Designing a minibinder against a DUF4404 family protein

The binder covers a largely hydrophobic surface formed by the target's helices, with charged and polar side chains along its edges. The target is a DUF4404 family protein from an Anaerolineales bacterium, possibly a single domain of it.

Target sequence: MNNQEIDQLLEKLKNEIEGIQPDDEKGQALLRELLADIRELLERAESKQAPASMLGRLQASIDHFEVTHPELTAALSSLSAILSNAGI

The starting binder has 67 residues in three helices: DELIIVIGLLASYAYLKKNPDISEEKAEKLADQVKELIKKMIPDISDSELDFIDKILASIIDSVMSQ

Predicted structure:
């Protein structure tokens, strides 16, 4: 069932992301800054365009993790593939 | 919360980067599915927050596909 598979993959991704910190200071900083960006935008609760700095940070994160944690980027792509295959 | 949103945004970027031949229509469908996942996992999320996430996802598609 797609929902159960998605829930398991999300939990795995969450644990892998939270576990990056000991070995990857740059990855930790990128994630911390992304989380702070999202928190700040949600706290304002106003409709604004996505900041260019957030897009750049997303790009830098994926580029970094492809080199340092290729299993993480593969798992992220797998989540998207499952969502795409779930269809409407 | 914020981590679920970050996961969704990262998943979108990673997939689109690995699949550069994806059509714009399919990329937008993926973005809709990611937004629905976020809404499912954060049921208290407001419509204004979802609208902003939708704008971020559209910007990701534009950024990746216009390389």
């Amino acid at each position: 069932m797609n929902n159960q598979e998605i829930d398991q993959l999300l939990e795995k991704l969450k644990n892998e992301i939270e576990g990056i910190q000991p070995d990857d200071e740059k990855g930790q900083a990128l994630l911390r800054e992304l989380l702070a960006d999202i928190r700040e935008l949600l706290e304002r609760a106003e409709s604004k365009q996505a900041p260019a700095s957030m897009l750049g940070r997303l790009q830098a994160s994926i580029d970094h993790f492809e080199v340092t944690h290729p299993e993480l980027t593969a798992a992220l792509s797998s989540l998207s593939a499952i969502l795409s295959n779930a269809g409407i | 919360d914020e981590l679920i949103i970050v996961i969704g945004l990262l998943a979108s970027y990673a997939y689109l980067k690995k699949n550069p031949d994806i059509s714009e229509e399919k990329a937008e469908k993926l973005a809709d599915q990611v937004k629905e996942l976020i809404k499912k996992m954060i049921p208290d999320i407001s419509d204004s927050e979802l609208d902003f996430i939708d704008k971020i996802l559209a910007s990701i598609i534009d950024s990746v596909m216009s390389q």

All structures and changes in binding described here are computed, not measured. Each candidate makes substitutions in the baseline, the best binder so far, and is compared with it.

How does S63Y change binding to the target?

Prediction: It leaves binding about as is. Ser63, in binder helix 3, has no steady contact, whereas tyrosine rests against the target's Leu55 and Gln59 and hydrogen-bonds to the latter. These contacts bring no clear benefit, and the baseline stays.

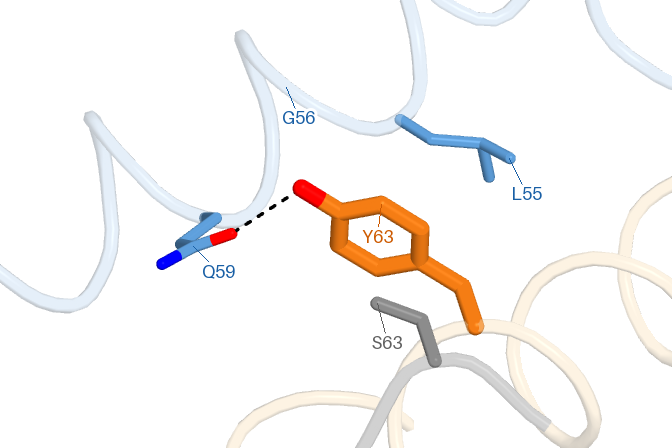
S63Y beside target Leu55, Gly56 and Gln59, with the old side chain gray, the new one orange and target residues blue. In every panel, a dashed line is a polar contact in that particular model; the text goes by what most predictions agree on, which may be fewer bonds.

Do V6L and A14L together reduce the binder's affinity?

Prediction: Yes, sharply, leaving no reliable model of the complex. In the baseline's helix 1, Val6 meets target Leu34 and Leu35, and Ala14 meets target Ile62. Both substitutions keep those spots hydrophobic, so the old contacts do not explain the drop. The pair is discarded.

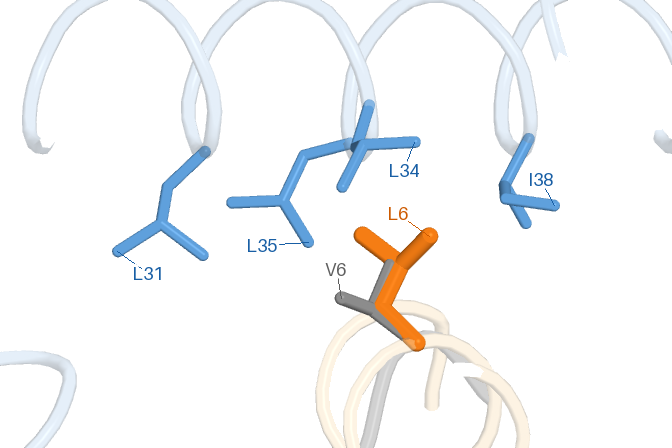
V6L, overlaid on the baseline pose, with target Leu31, Leu34, Leu35 and Ile38.

Judge the candidate with L3M, I5E and Y15Q: does binding drop?

Prediction: Yes, steeply, and its placement is uncertain. In baseline helix 1, Leu3 touches target Lys14, Ile17, Glu18 and Leu35; Ile5 touches Ile38; and Tyr15 covers Ser77, Ser80 and Ala81. A charge beside target Ile38 or the missing aromatic ring could be costly, but neither is isolated. None is kept.

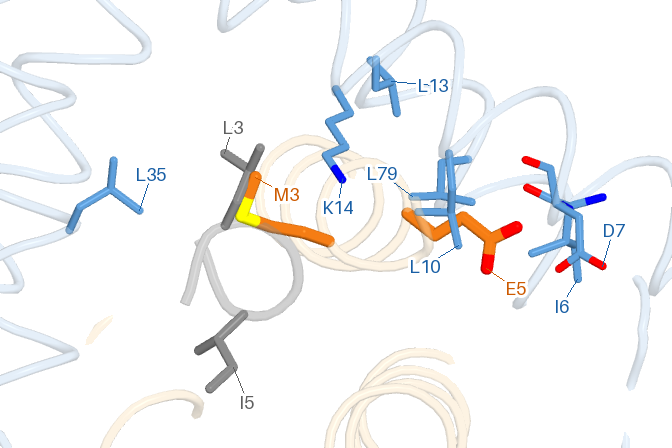
L3M and I5E, overlaid on the baseline pose, with target Leu10, Leu13, Lys14 and Leu35.

What do I7V, A11G and S48E do to binding?

Prediction: They leave it much the same. The binder's Ile7 sits against target Leu13, Lys14 and Ile17, while the shorter valine only grazes its neighbors. Gly11 gives up alanine's contact with target Leu76 but retains the backbone hydrogen bond to Ser80. Binder position 48 hardly engages either way. New contacts elsewhere, including binder Val6 with target Ile38, may compensate. The baseline stands.

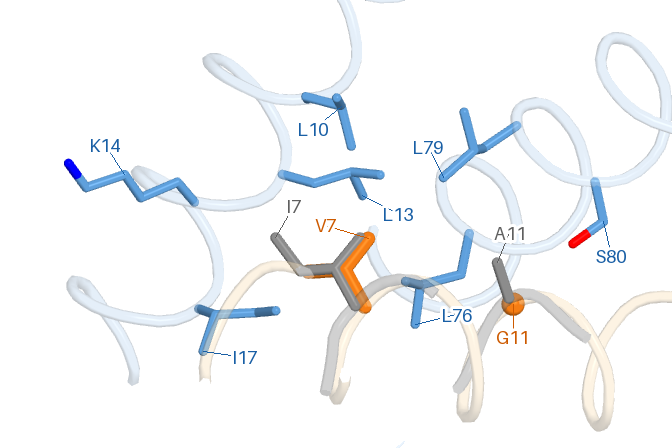
I7V and A11G with target Leu13, Lys14, Ile17, Leu76 and Ser80.

Do K17G and K29R lower affinity for the target?

Prediction: Yes, greatly, and no dependable complex emerges. The baseline's Lys17 forms salt bridges with target Asp63 and Glu66, and its Lys29 lies against target Ile88. Glycine removes a charge and tends to destabilize helices, making it the likelier cause, though the two changes are not separated. Both are dropped.

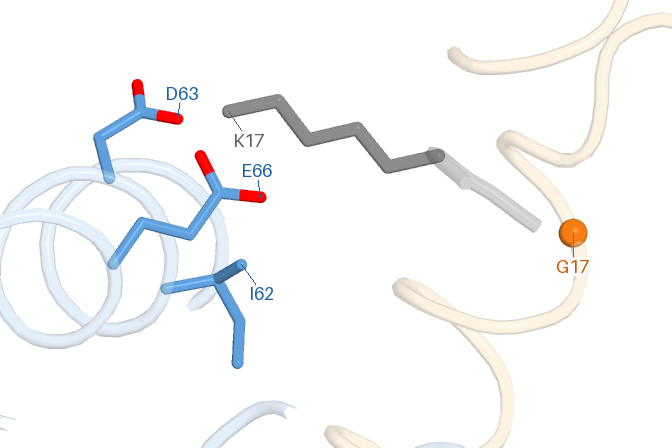
K17G, overlaid on the baseline pose, with target Ile62, Asp63 and Glu66.

Judge the candidate with Y13L and L37D: does binding fall?

Prediction: Yes, a long way, with no trustworthy pose. The binder's Tyr13 normally contacts target Gln59 and Ile62, while Leu37, in helix 2, nestles among target Ile6, Leu10, Leu79 and Leu83. Burying aspartate there is probably expensive, although losing the ring may also matter. Neither is retained.

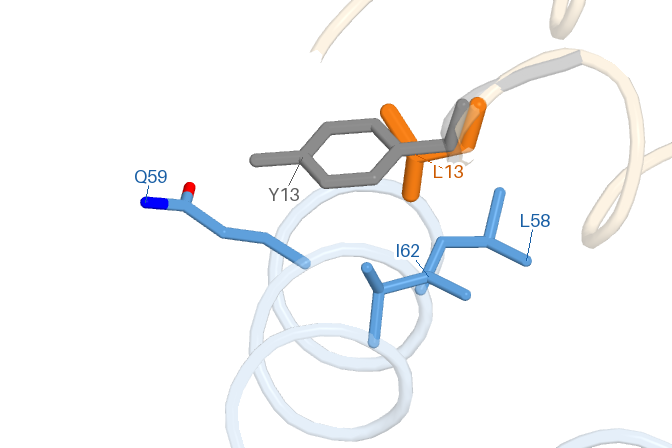
Y13L, overlaid on the baseline pose, with target Leu58, Gln59 and Ile62.

How do Y13F, F52V and S63Y change binding?

Prediction: They boost it. Without the hydroxyl, binder Phe13 adds target Leu58 to its contacts with Gln59 and Ile62. In helix 3, Val52 keeps target Leu41 but trades Lys48, Gln49 and Ala50 for Leu42 and Ala45, a more hydrophobic setting. Binder Tyr63 leans on target Leu55. Since S63Y alone is neutral, the gain plausibly involves one or both of the others. All three enter the baseline.

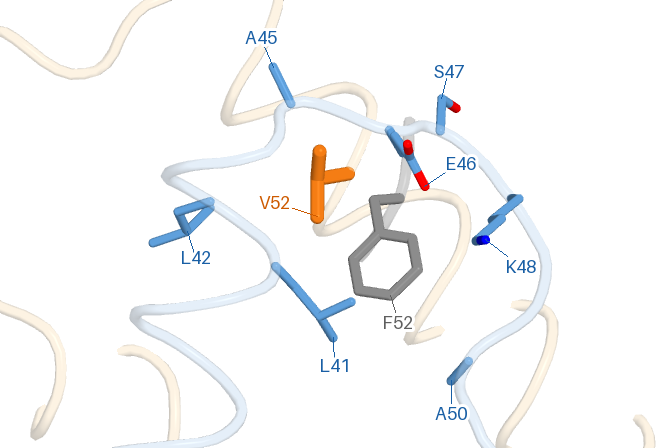
F52V with target Leu41, Leu42, Ala45, Lys48 and Ala50.

Do K55V and I60F reduce affinity?

Prediction: Yes, they reduce it. In binder helix 3, Val55 touches the same target loop residues as lysine, Ser47, Lys48 and Gln49, and Phe60 adds target Leu55 to isoleucine's contact with Leu58. However, binder Asp51 loses a backbone hydrogen bond to target Ser47, and binder Leu3 leaves target Glu18. The cause is unclear, and the baseline is unchanged.

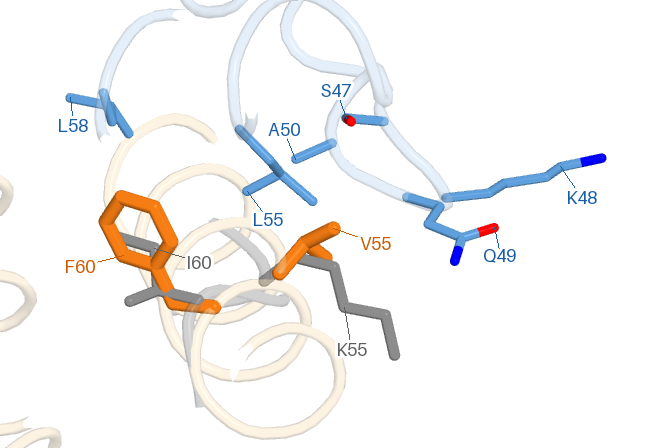
K55V and I60F with target Ser47, Lys48, Gln49, Leu55 and Leu58.

Judge the candidate with L37A and V52M: does binding drop?

Prediction: Yes, it drops. Binder Ala37 merely brushes target Leu83, leaving leucine's hydrophobic pocket largely unfilled. Binder Met52 keeps target Leu41 but exchanges Leu42 and Ala45 for Glu46. Either loss of nonpolar packing could account for the decline, and neither substitution is kept.

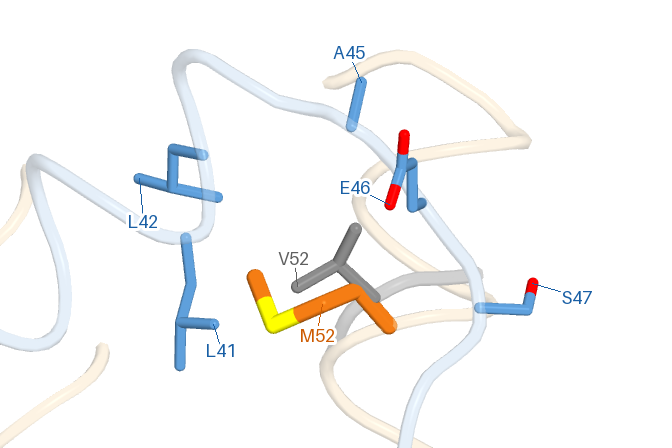
V52M with target Leu41, Leu42, Ala45 and Glu46.

Briefly, how does A14L change binding?

Prediction: It boosts binding. Alanine reaches only target Ile62, whereas leucine also reaches Thr73, Leu76 and Ser77, apparently filling spare room. Binder Lys18 gains a salt bridge to target Glu66, while binder Ala11 loses its packing on Leu76 and hydrogen bond to Ser80. A14L joins the baseline, despite its earlier poor showing with V6L.

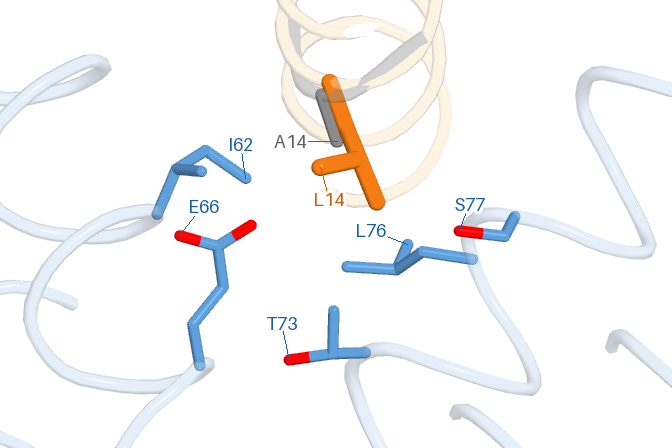
A14L with target Ile62, Glu66, Thr73, Leu76 and Ser77.

Do F13Y, V52I and K55W weaken affinity?

Prediction: Yes, they weaken it. With the hydroxyl restored, binder position 13 loses target Leu58. Binder Ile52 has the same partners as valine, and Trp55 keeps target Ser47 and Lys48 but loses Gln49. The salt bridge from binder Lys18 also disappears. Added bulk seems to buy little here, though no single substitution can be blamed. The baseline remains.

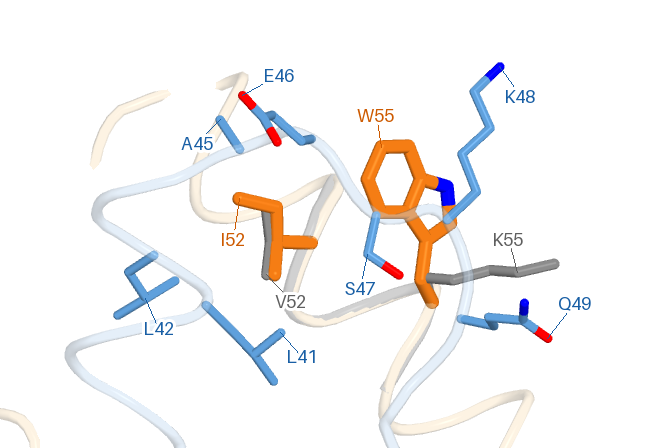
V52I and K55W with target Leu41, Leu42, Ala45, Ser47, Lys48 and Gln49.

Judge the candidate with V6L and K55S: does binding drop?

Prediction: No, it climbs. Binder Leu6 adds target Leu34 to valine's contacts with Leu35 and Ile38, while Ser55 keeps only Ser47 of the target loop. Fuller hydrophobic packing or a less crowded loop may outweigh losses elsewhere, including binder Phe13's contact with target Ile62. Both are carried forward. The baseline now holds V6L and A14L, so their earlier poor result evidently depends on the surrounding sequence.

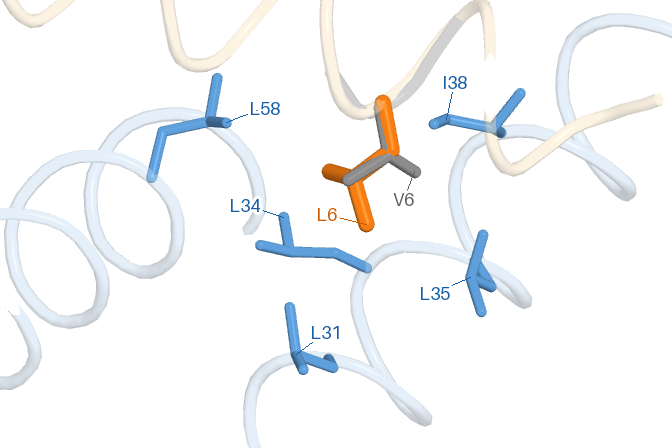
V6L with target Leu31, Leu34, Leu35, Ile38 and Leu58.

What does E2K do to binding?

Prediction: It erodes binding severely, leaving the pose unresolved. Glu2, near the start of binder helix 1, lies against target Ile38 and forms a salt bridge with Arg39. Lysine presumably turns that attraction into repulsion. Glutamate stays.

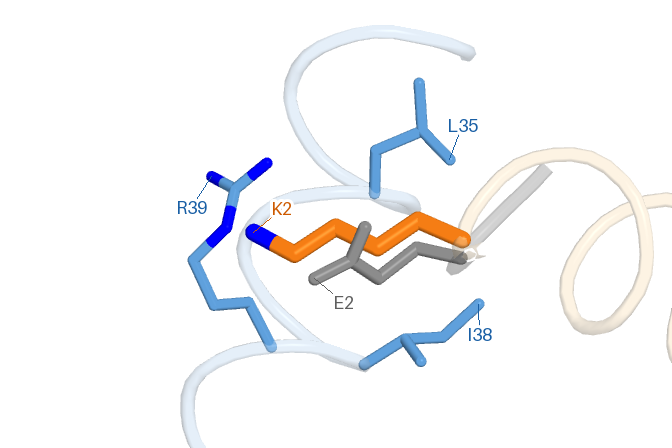
E2K, overlaid on the baseline pose, with target Leu35, Ile38 and Arg39.

Does M41Q reduce the binder's affinity?

Prediction: Yes, drastically, with no convincing bound arrangement. Met41, in binder helix 2, rests on target Leu10. Glutamine is similar in size but polar, which suggests that this spot needs a nonpolar side chain, for the interface or for the binder's own fold. Methionine stays.

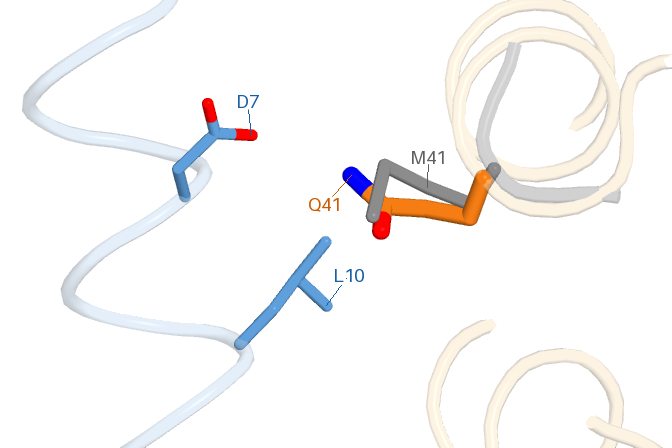
M41Q, overlaid on the baseline pose, with target Asp7 and Leu10.

Judge the candidate with L10F and K29F: does binding fall?

Prediction: No, it holds roughly steady. Binder Phe10 keeps leucine's contacts with target Leu58, Ile62 and Leu76 and adds Leu31, Leu34 and Ser61. Binder Phe29 settles against target Ala86 and Gly87, where lysine only skims Gly87. Binder Ile56 loses target Ala50. The contacts do not show why the broader coverage brings no gain, and the baseline stands.

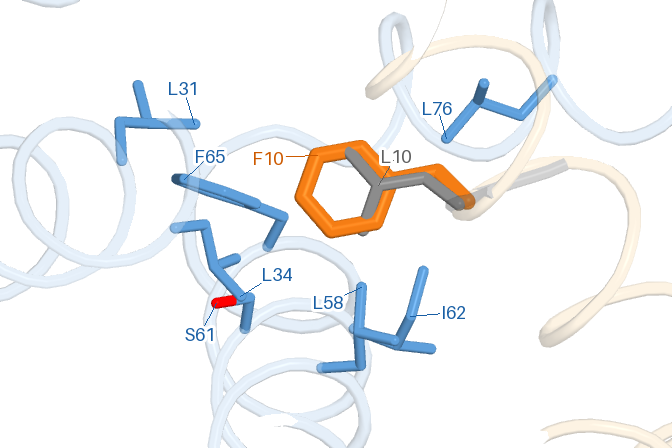
L10F with target Leu31, Leu34, Leu58, Ser61, Ile62 and Leu76.

How do A11G, L14E and K40M change binding?

Prediction: They erode it heavily, and no pose can be trusted. The baseline's Ala11 makes only slight contact, but its Leu14 lies against target Ile62 and Leu76, and its Lys40 hydrogen-bonds to target Asn3 and pairs with Asp7. A buried glutamate and the loss of lysine's polar bonds are both plausible causes. None is kept.

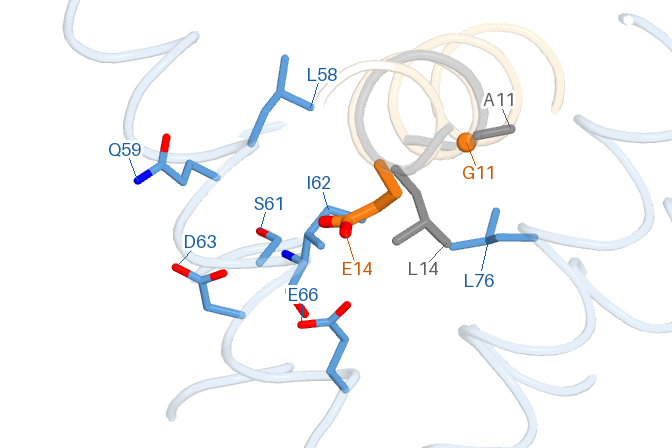
L14E and A11G, overlaid on the baseline pose, with target Ile62, Asp63, Glu66 and Leu76.

The best design overall carries V6L, Y13F, A14L, F52V, K55S and S63Y. It has a confidently modelled interface and is predicted to bind far better than the start.

Final sequence: DELIILIGLLASFLYLKKNPDISEEKAEKLADQVKELIKKMIPDISDSELDVIDSILASIIDYVMSQ

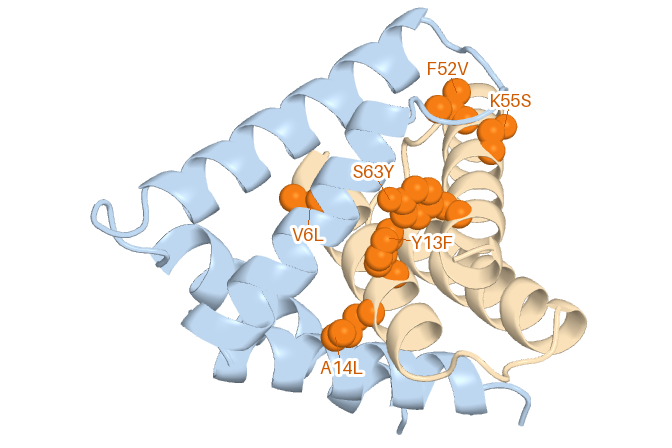
The final complex, with the target pale blue, the binder pale orange and side chains that differ from the start as orange spheres.

What does this target want from a binder?

The predictions favor a hydrophobic face on helix 1: Leu6 against target Leu34, Leu35 and Ile38, Leu10 and Phe13 against target Leu58, and Leu14 between target Ile62 and Leu76. On helix 2, they favor nonpolar Leu37 and Met41 over target Leu10. On helix 3, the best design uses compact Val52 and Ser55. Around the edge, the predictions favor complementary charges: binder Glu2 with target Arg39, binder Lys17 with Asp63 and Glu66, and binder Lys40 with Asp7.

Only Glu2, Leu14 and Met41 are supported by single substitutions, so the other preferences are less certain. The predictions disfavor reversing the charge at binder position 2 and putting polar or charged side chains into the hydrophobic contacts. Extra contacts alone do not ensure a predicted gain, and a substitution that fares poorly in one sequence can belong to a better design in another.